The target is a PadR-like family transcriptional regulator from Sulfolobaceae, or possibly one domain of it.

Target sequence: MKMNLERLRKGTLKLLILEALNDKPMHAYEIIKSIEKKFHGIYKPSPGSLYPVLKQLIESGMITVEEKDDKKIYIITDKGKEAFNKMKTEMKNVFTKNNQYRKLVNQLFEIGLIIYNFRDKLSEEDYEKINNIINECKNEIEDLLNKLK

Starting minibinder sequence: SDEEFDELEEYVDILLLFLLVMAYYSGDPDDLEDAEQFADSMREGIREAREVEDEEERRERLERLQRRAAFVGAFALIILGPIFG

A model of the two together, with the target as the first chain:
């Protein structure tokens, strides 16, 4: 879980950095300010979280860096623009108002929240009944989906 | 312990990032406010729990906060994971 969360954090920051650099080349400070402005000051990436991601983007060829007089400016490449557009399209597809996949995931999250809110009040018998309900639902969904193979 | 509370605060910051990105692409301004409200609620809960003198009650509060953070993290992983994984 912790390792998957860090990968997700890095992926999210890659999207935001590439979006900023898609507008124009920027120094690291300007990238931080661009992200902060996007979220109305609610969030500001730290240099400690930003620089490792910048390094990964350079290593993968999605951005380049030029250095003049001890000042680094980061520049998105064509590969970086392609990656940004792909991620942007995938994000927009997930968050369209009729995205049925997102609606299903939201329902699963709500079920989990209901169980979480009652977990200290549930007996062993209650847990077993809930487990049986979930397993039956899983089996019926799997049966439905197997017809698509 | 104080280390566990510090780790939870770091997780809240990471979760805020995820919620803000999802809110930005949802296009719903209420989602942006909900993200900020979640982070503020968690930070206040952490601050209050650190000040509880009874060790057992302090641990119980920490565990409840950790569970809430874990739920939001799992939600973010399910939504964003296919895109960035």
């Amino acid at each position: 879980m912790k390792m998957n969360l860090e990968r997700l954090r890095k992926g999210t920051l890659k999207l935001l950095i590439l979006e900023a650099l898609n507008d124009k080349p920027m120094h690291a400070y300007e990238i931080i300010k661009s992200i902060e402005k996007k979220f109305h000051g609610i969030y500001k990436p730290s240099p400690g979280s930003l620089y490792p991601v910048l390094k990964q983007l350079i290593e993968s060829g999605m951005i380049t860096v030029e250095e003049k007089d001890d000042k680094k400016i980061y520049i998105i490449t064509d590969k970086g623009k392609e990656a940004f557009n792909k991620m942007k399209t995938e994000m927009k597809n997930v968050f369209t108002k009729n995205n049925q996949y997102r609606k299903l995931v939201n329902q699963l999250f709500e079920i989990g929240l209901i169980i979480y809110n009652f977990r200290d009040k549930l007996s062993e018998e209650d847990y077993e009944k809930i487990n049986n309900i979930i397993n039956e639902c899983k089996n019926e969904i799997e049966d439905l989906l197997n017809k698509l193979k | 312990s104080d280390e566990e509370f510090d780790e939870l605060e770091e997780y809240v910051d990471i979760l805020l990032l995820f919620l803000l990105v999802m809110a930005y692409y949802s296009g719903d301004p209420d989602d942006l406010e909900d993200a900020e409200q979640f982070a503020d609620s968690m930070r206040e809960g952490i601050r209050e729990a650190r000040e509880v003198e009874d060790e057992e009650e302090r641990r119980e509060r920490l565990e409840r906060l950790q569970r809430r953070a874990a739920f939001v993290g799992a939600f973010a992983l399910i939504i964003l994971g296919p895109i960035f994984g």

All structures and binding outcomes here are computed predictions, not laboratory measurements.

## Candidate 1: L16Y

The starting design is the first template, the running best that each candidate is built from and compared with. L16Y replaces a helix 1 leucine resting against target I42. Predicted affinity is far lower, and the template stays. The model cannot place this binder reliably, so any clash from the larger ring is conjecture.

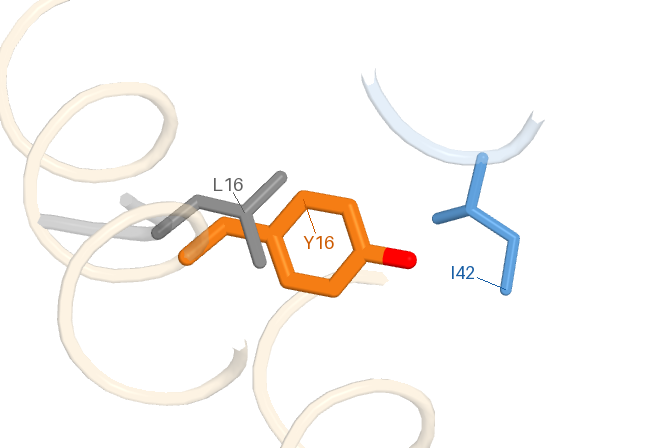
L16Y beside target I42, with the old side chain gray, the new one orange and target residues blue. The close-ups each come from a single predicted structure, whose polar contacts are dashed; the text goes by what most predictions agree on, which may be fewer bonds.

## Candidate 2: I78M

Binder I78, in helix 3, only grazes target Y101 and V105. I78M is predicted to strengthen binding and joins the template. The methionine lies against V105 and forms a backbone hydrogen bond with Y101, while binder I83 reaches target V94. A flexible, unbranched chain may let the helix settle closer.

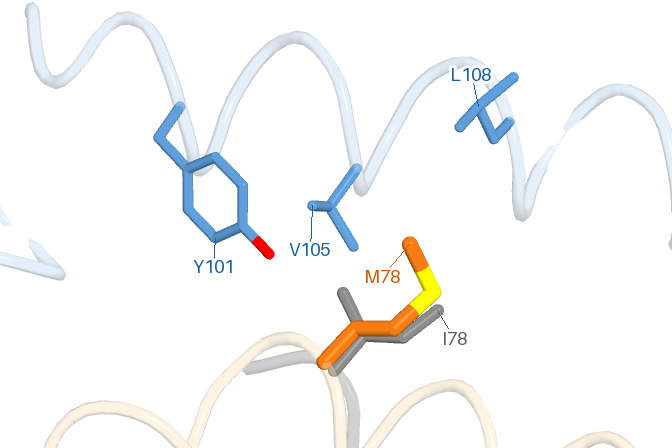
I78M with target Y101, V105 and L108.

## Candidate 3: L20F, F75Q

Binder L20 touches target F39, I42 and Y43, and binder F75 covers target V105 and F109. Together, L20F and F75Q are predicted to destabilize the complex greatly and are dropped. F20 loses Y43, while Q75 trades V105 for a hydrogen bond to target N106. That bond may poorly replace nonpolar contact, though neither edit is isolated.

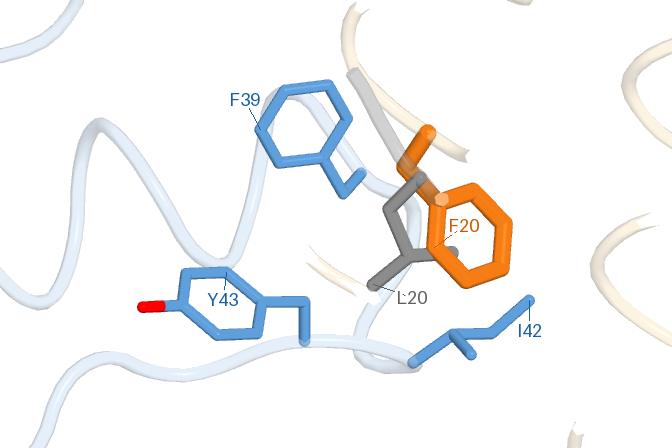
L20F with target F39, I42 and Y43.

## Candidate 4: F18Y

F18Y adds a hydroxyl to a helix 1 ring nestled among target L5, L8, R9 and T12. By the model, this candidate is much less likely to bind, so F18 stays. The tyrosine retains only L8, suggesting that the site has no room or polar partner for the hydroxyl.

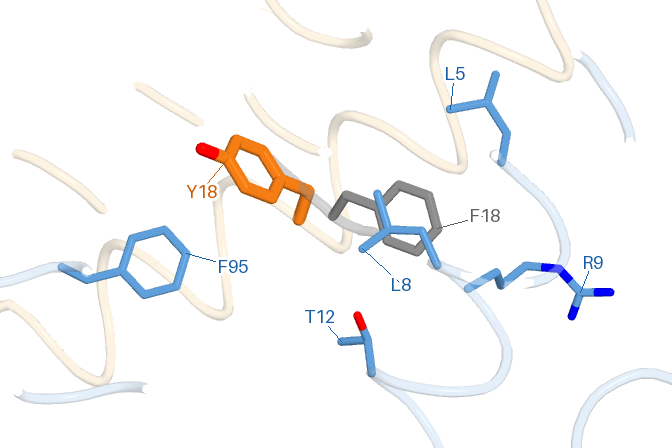
F18Y with target L5, L8, R9, T12 and F95.

## Candidate 5: R68L, F71L

In helix 3, binder R68 leans on target Y116, and binder F71 meets target F109, G112 and L113. Predicted affinity is higher with R68L and F71L, and both enter the template. The leucines keep those partners, binder V72 gains target F109, and binder R64 forms a salt bridge with target D120 despite nearby R119. Compact nonpolar side chains may fit this surface better, but the credit belongs to the pair.

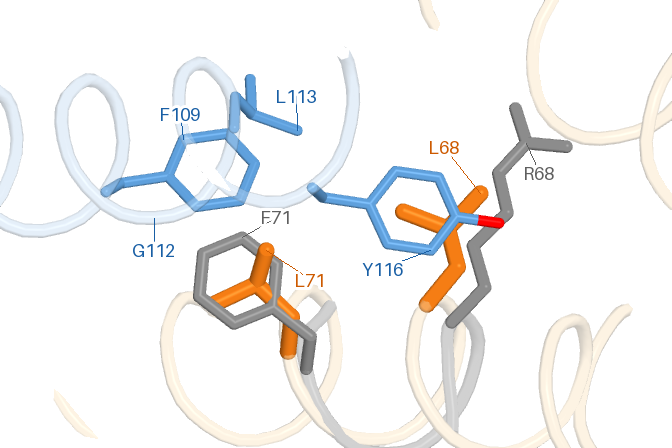
R68L and F71L with target F109, G112, L113 and Y116.

## Candidate 6: A70E

Binder A70, in helix 3, has no lasting contact with the target. A70E leaves predicted affinity about the same and is not kept. The glutamate finds no partner either, so its charge probably sits in solvent.

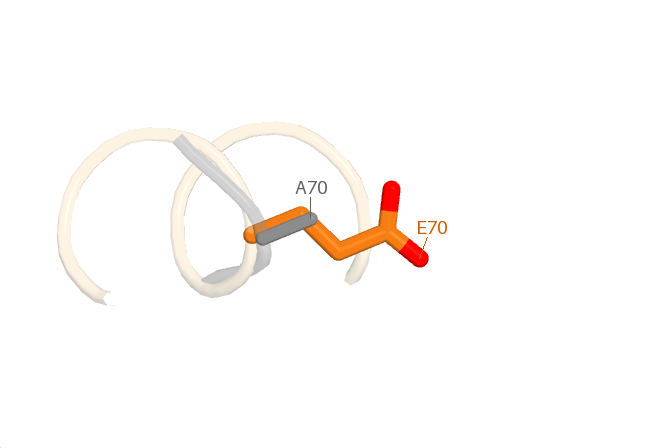
A70E, with no target residue close enough to draw.

## Candidate 7: F84L

Near the end of helix 3, binder F84 sits among target L8, G11, T12, L15, M87 and M91. F84L is predicted to stabilize the complex and is carried forward. Leucine keeps all these partners except L8, and binder L80 gains target F95. The smaller side chain may ease crowding in this pocket.

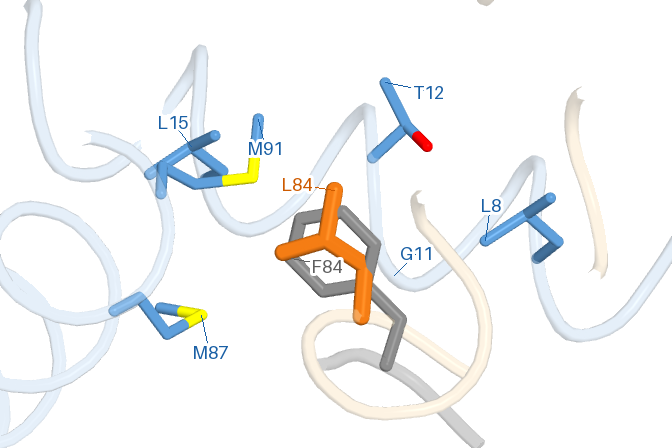
F84L with target L8, G11, T12, L15, M87 and M91.

## Candidate 8: L20M, V21A

Binder L20 contacts target F39, I42 and Y43, while its neighbor V21 meets target T12 and L16. L20M with V21A is predicted to weaken binding sharply, and the template stands. M20 loses Y43, A21 only brushes the target, and binder F18 leaves target R9 and T12. A cavity at position 21 could unsettle helix 1, although the methionine may contribute.

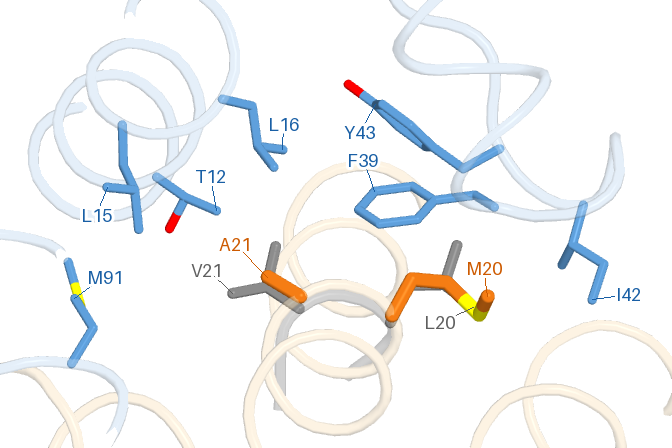
L20M and V21A with target T12, L16, F39, I42 and Y43.

## Candidate 9: F18A, F75G

F18A and F75G remove two binder rings, one against target L8, R9 and T12, the other against target V105, N106 and F109. Predicted affinity falls steeply, and neither edit is kept. A18 reaches only L8, and G75 just skims V105. Lost nonpolar surface is the likely cause, and glycine may also loosen helix 3.

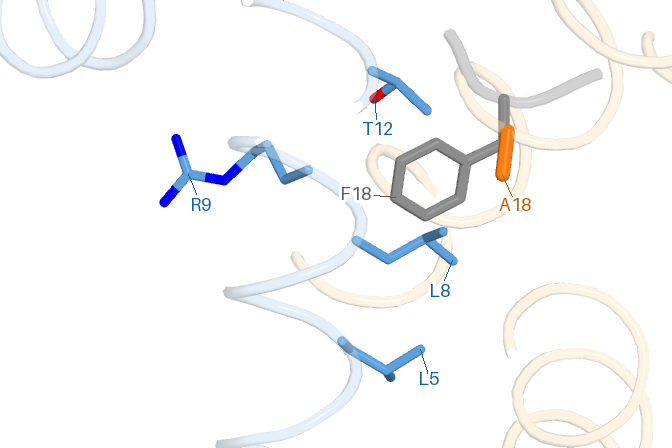
F18A with target L5, L8, R9 and T12.

## Candidate 10: Y24D

Binder Y24, in helix 1, lies along target K38 and hydrogen bonds to it. With Y24D, the model finds binding about as likely, so the template is unchanged. The aspartate forms a salt bridge with K38 but also approaches target E19, and attraction and repulsion may cancel.

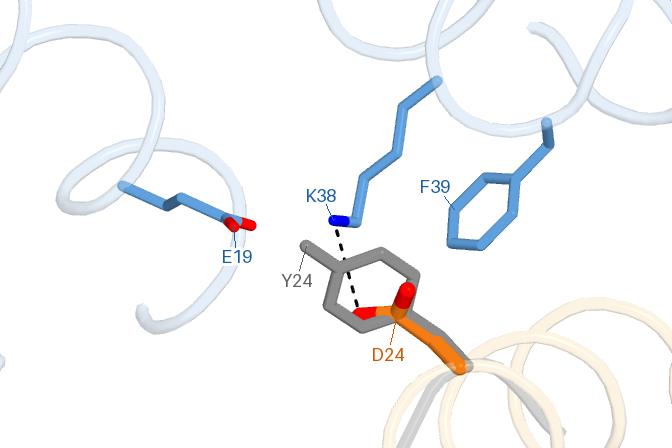
Y24D with target E19, K38 and F39.

## Candidate 11: L20A

L20A trims the binder leucine facing target F39, I42 and Y43. Predicted affinity hardly moves, and L20 stays. Alanine keeps only F39, while binder L32 also reaches that residue and may compensate. Bulk at position 20 appears dispensable.

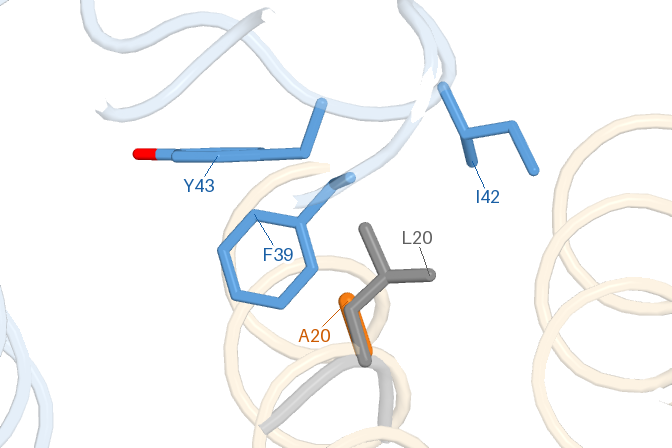
L20A with target F39, I42 and Y43.

## Candidate 12: M22Q, L32F

Binder M22 touches target F95, and binder L32, in helix 2, touches target H40 and I42. Combining M22Q and L32F is predicted to destabilize the complex, so both are discarded. Q22 still meets F95, while F32 exchanges I42 for target F39. Either the polar amide beside an aromatic ring or the bulkier residue at 32 could be responsible.

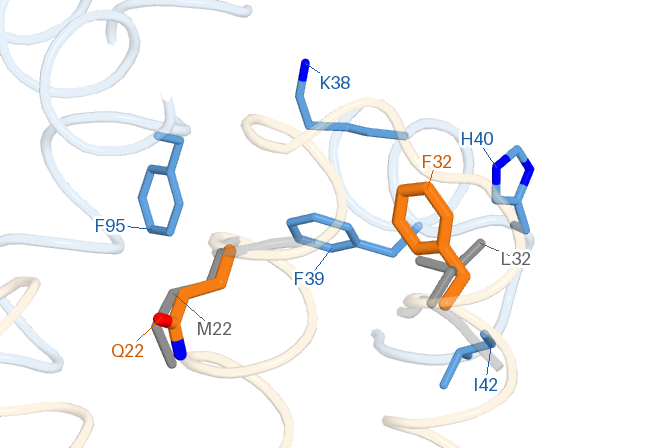
M22Q and L32F with target F39, H40, I42 and F95.

## Candidate 13: Y25L

Binder Y25, in helix 1, spans target L15, M91, K92 and F95. Y25L makes the candidate far less likely to bind, by the model, and is rejected. Leucine gains target K88 but loses L15 and K92. The broad aromatic ring probably fills this site better.

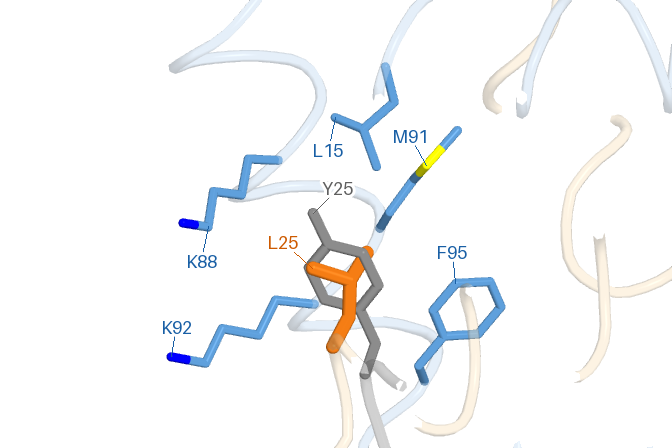
Y25L with target L15, K88, M91, K92 and F95.

## Candidate 14: Y24F

Y24F removes the binder hydroxyl that hydrogen bonds to target K38. The complex is predicted to be about as stable, and the template keeps Y24. The ring still lies along K38, so the hydrogen bond seems to add little.

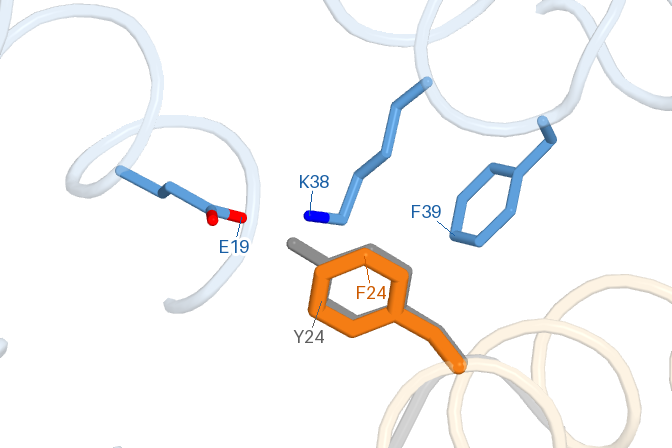
Y24F with target E19, K38 and F39.

## Candidate 15: Y25I

Y25I puts a β-branched side chain in place of the binder ring contacting target L15, M91, K92 and F95. This is predicted to weaken binding greatly, and Y25 remains. Isoleucine keeps those partners and adds target K88, so the contacts alone do not explain the loss. Taken with Y25L, it suggests that the tyrosine's shape or hydroxyl matters beyond hydrophobicity.

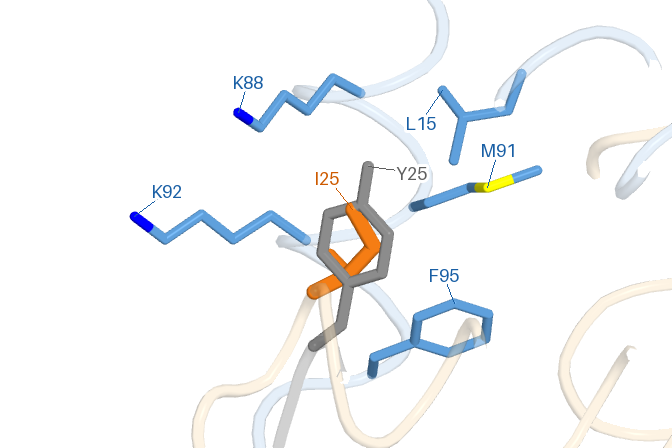
Y25I with target L15, K88, M91, K92 and F95.

## Candidate 16: G85D

The binder's terminal G85 forms a backbone hydrogen bond with target R7. Predicted affinity is lower with G85D, which is not kept. A salt bridge to R7 replaces that bond, but binder L80 loses target F95 and binder F18 loses target T12. Accommodating the aspartate may disturb nearby packing.

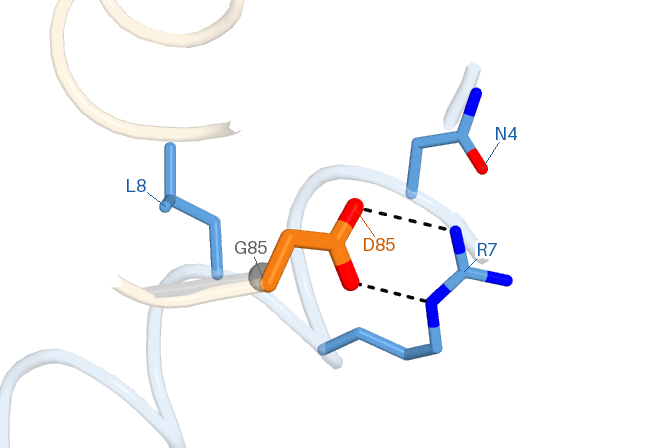
G85D with target N4, R7 and L8.

## Candidate 17: Y24H, L71F

Binder Y24 hydrogen bonds to target K38, and binder L71 contacts target F109, G112 and L113. Y24H with L71F is predicted to weaken binding, so the template holds. H24 preserves the bond, whereas F71 misses L113 and binder F75 loses target N106. Since position 24 tolerated other edits, the restored ring is the likelier cause, though it is not isolated.

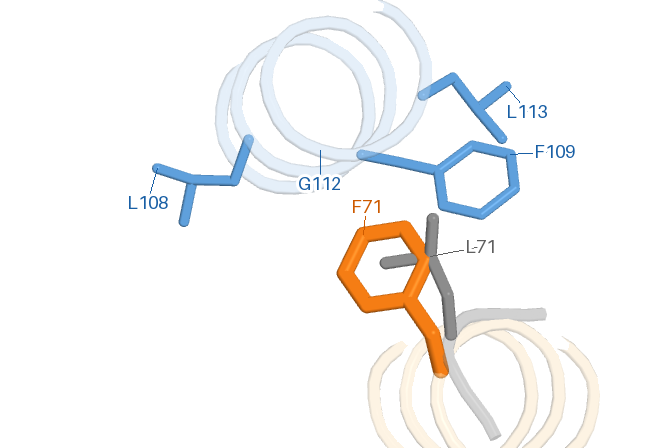
L71F with target L108, F109, G112 and L113.

## The final design

Candidate 7 is the best overall, carrying R68L, F71L, I78M and F84L. Its interface is modelled with confidence, and its predicted affinity is far higher than the starting design's.

Final sequence: SDEEFDELEEYVDILLLFLLVMAYYSGDPDDLEDAEQFADSMREGIREAREVEDEEERRERLERLQRLAALVGAFALMILGPILG

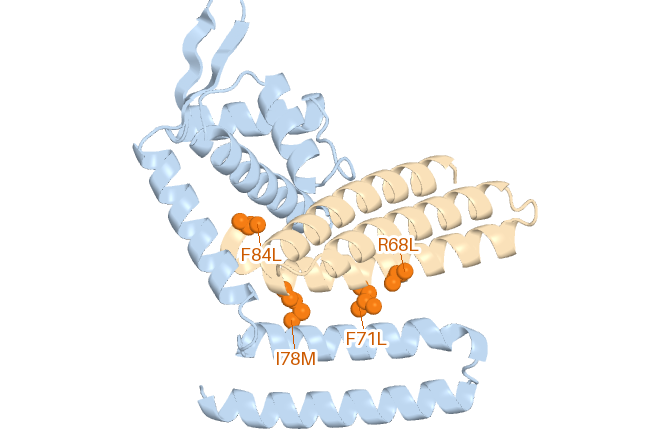
The final complex, with the target pale blue, the binder pale orange and side chains that differ from the start as orange spheres.

## What the predictions favor

The predictions favor a largely nonpolar interface carried by binder helices 1 and 3. Helix 1 does best with phenylalanine at 18 against target L8, R9 and T12, tyrosine at 25 against target M91 and F95, and leucine rather than tyrosine at 16. Helix 3 does best with methionine at 78 beside target V105, leucine at 84 near target L15 and M87, and the leucine pair at 68 and 71 along target F109 to Y116. Binder V21 and F75 look worth keeping, though both were changed only in pairs.

Binder positions 24 and 70 tolerate varied chemistry, and 20 accepts alanine. The predictions argue against a hydroxyl at 18, aliphatic replacements at 25, aspartate at 85, and trading close nonpolar packing for a new hydrogen bond or salt bridge.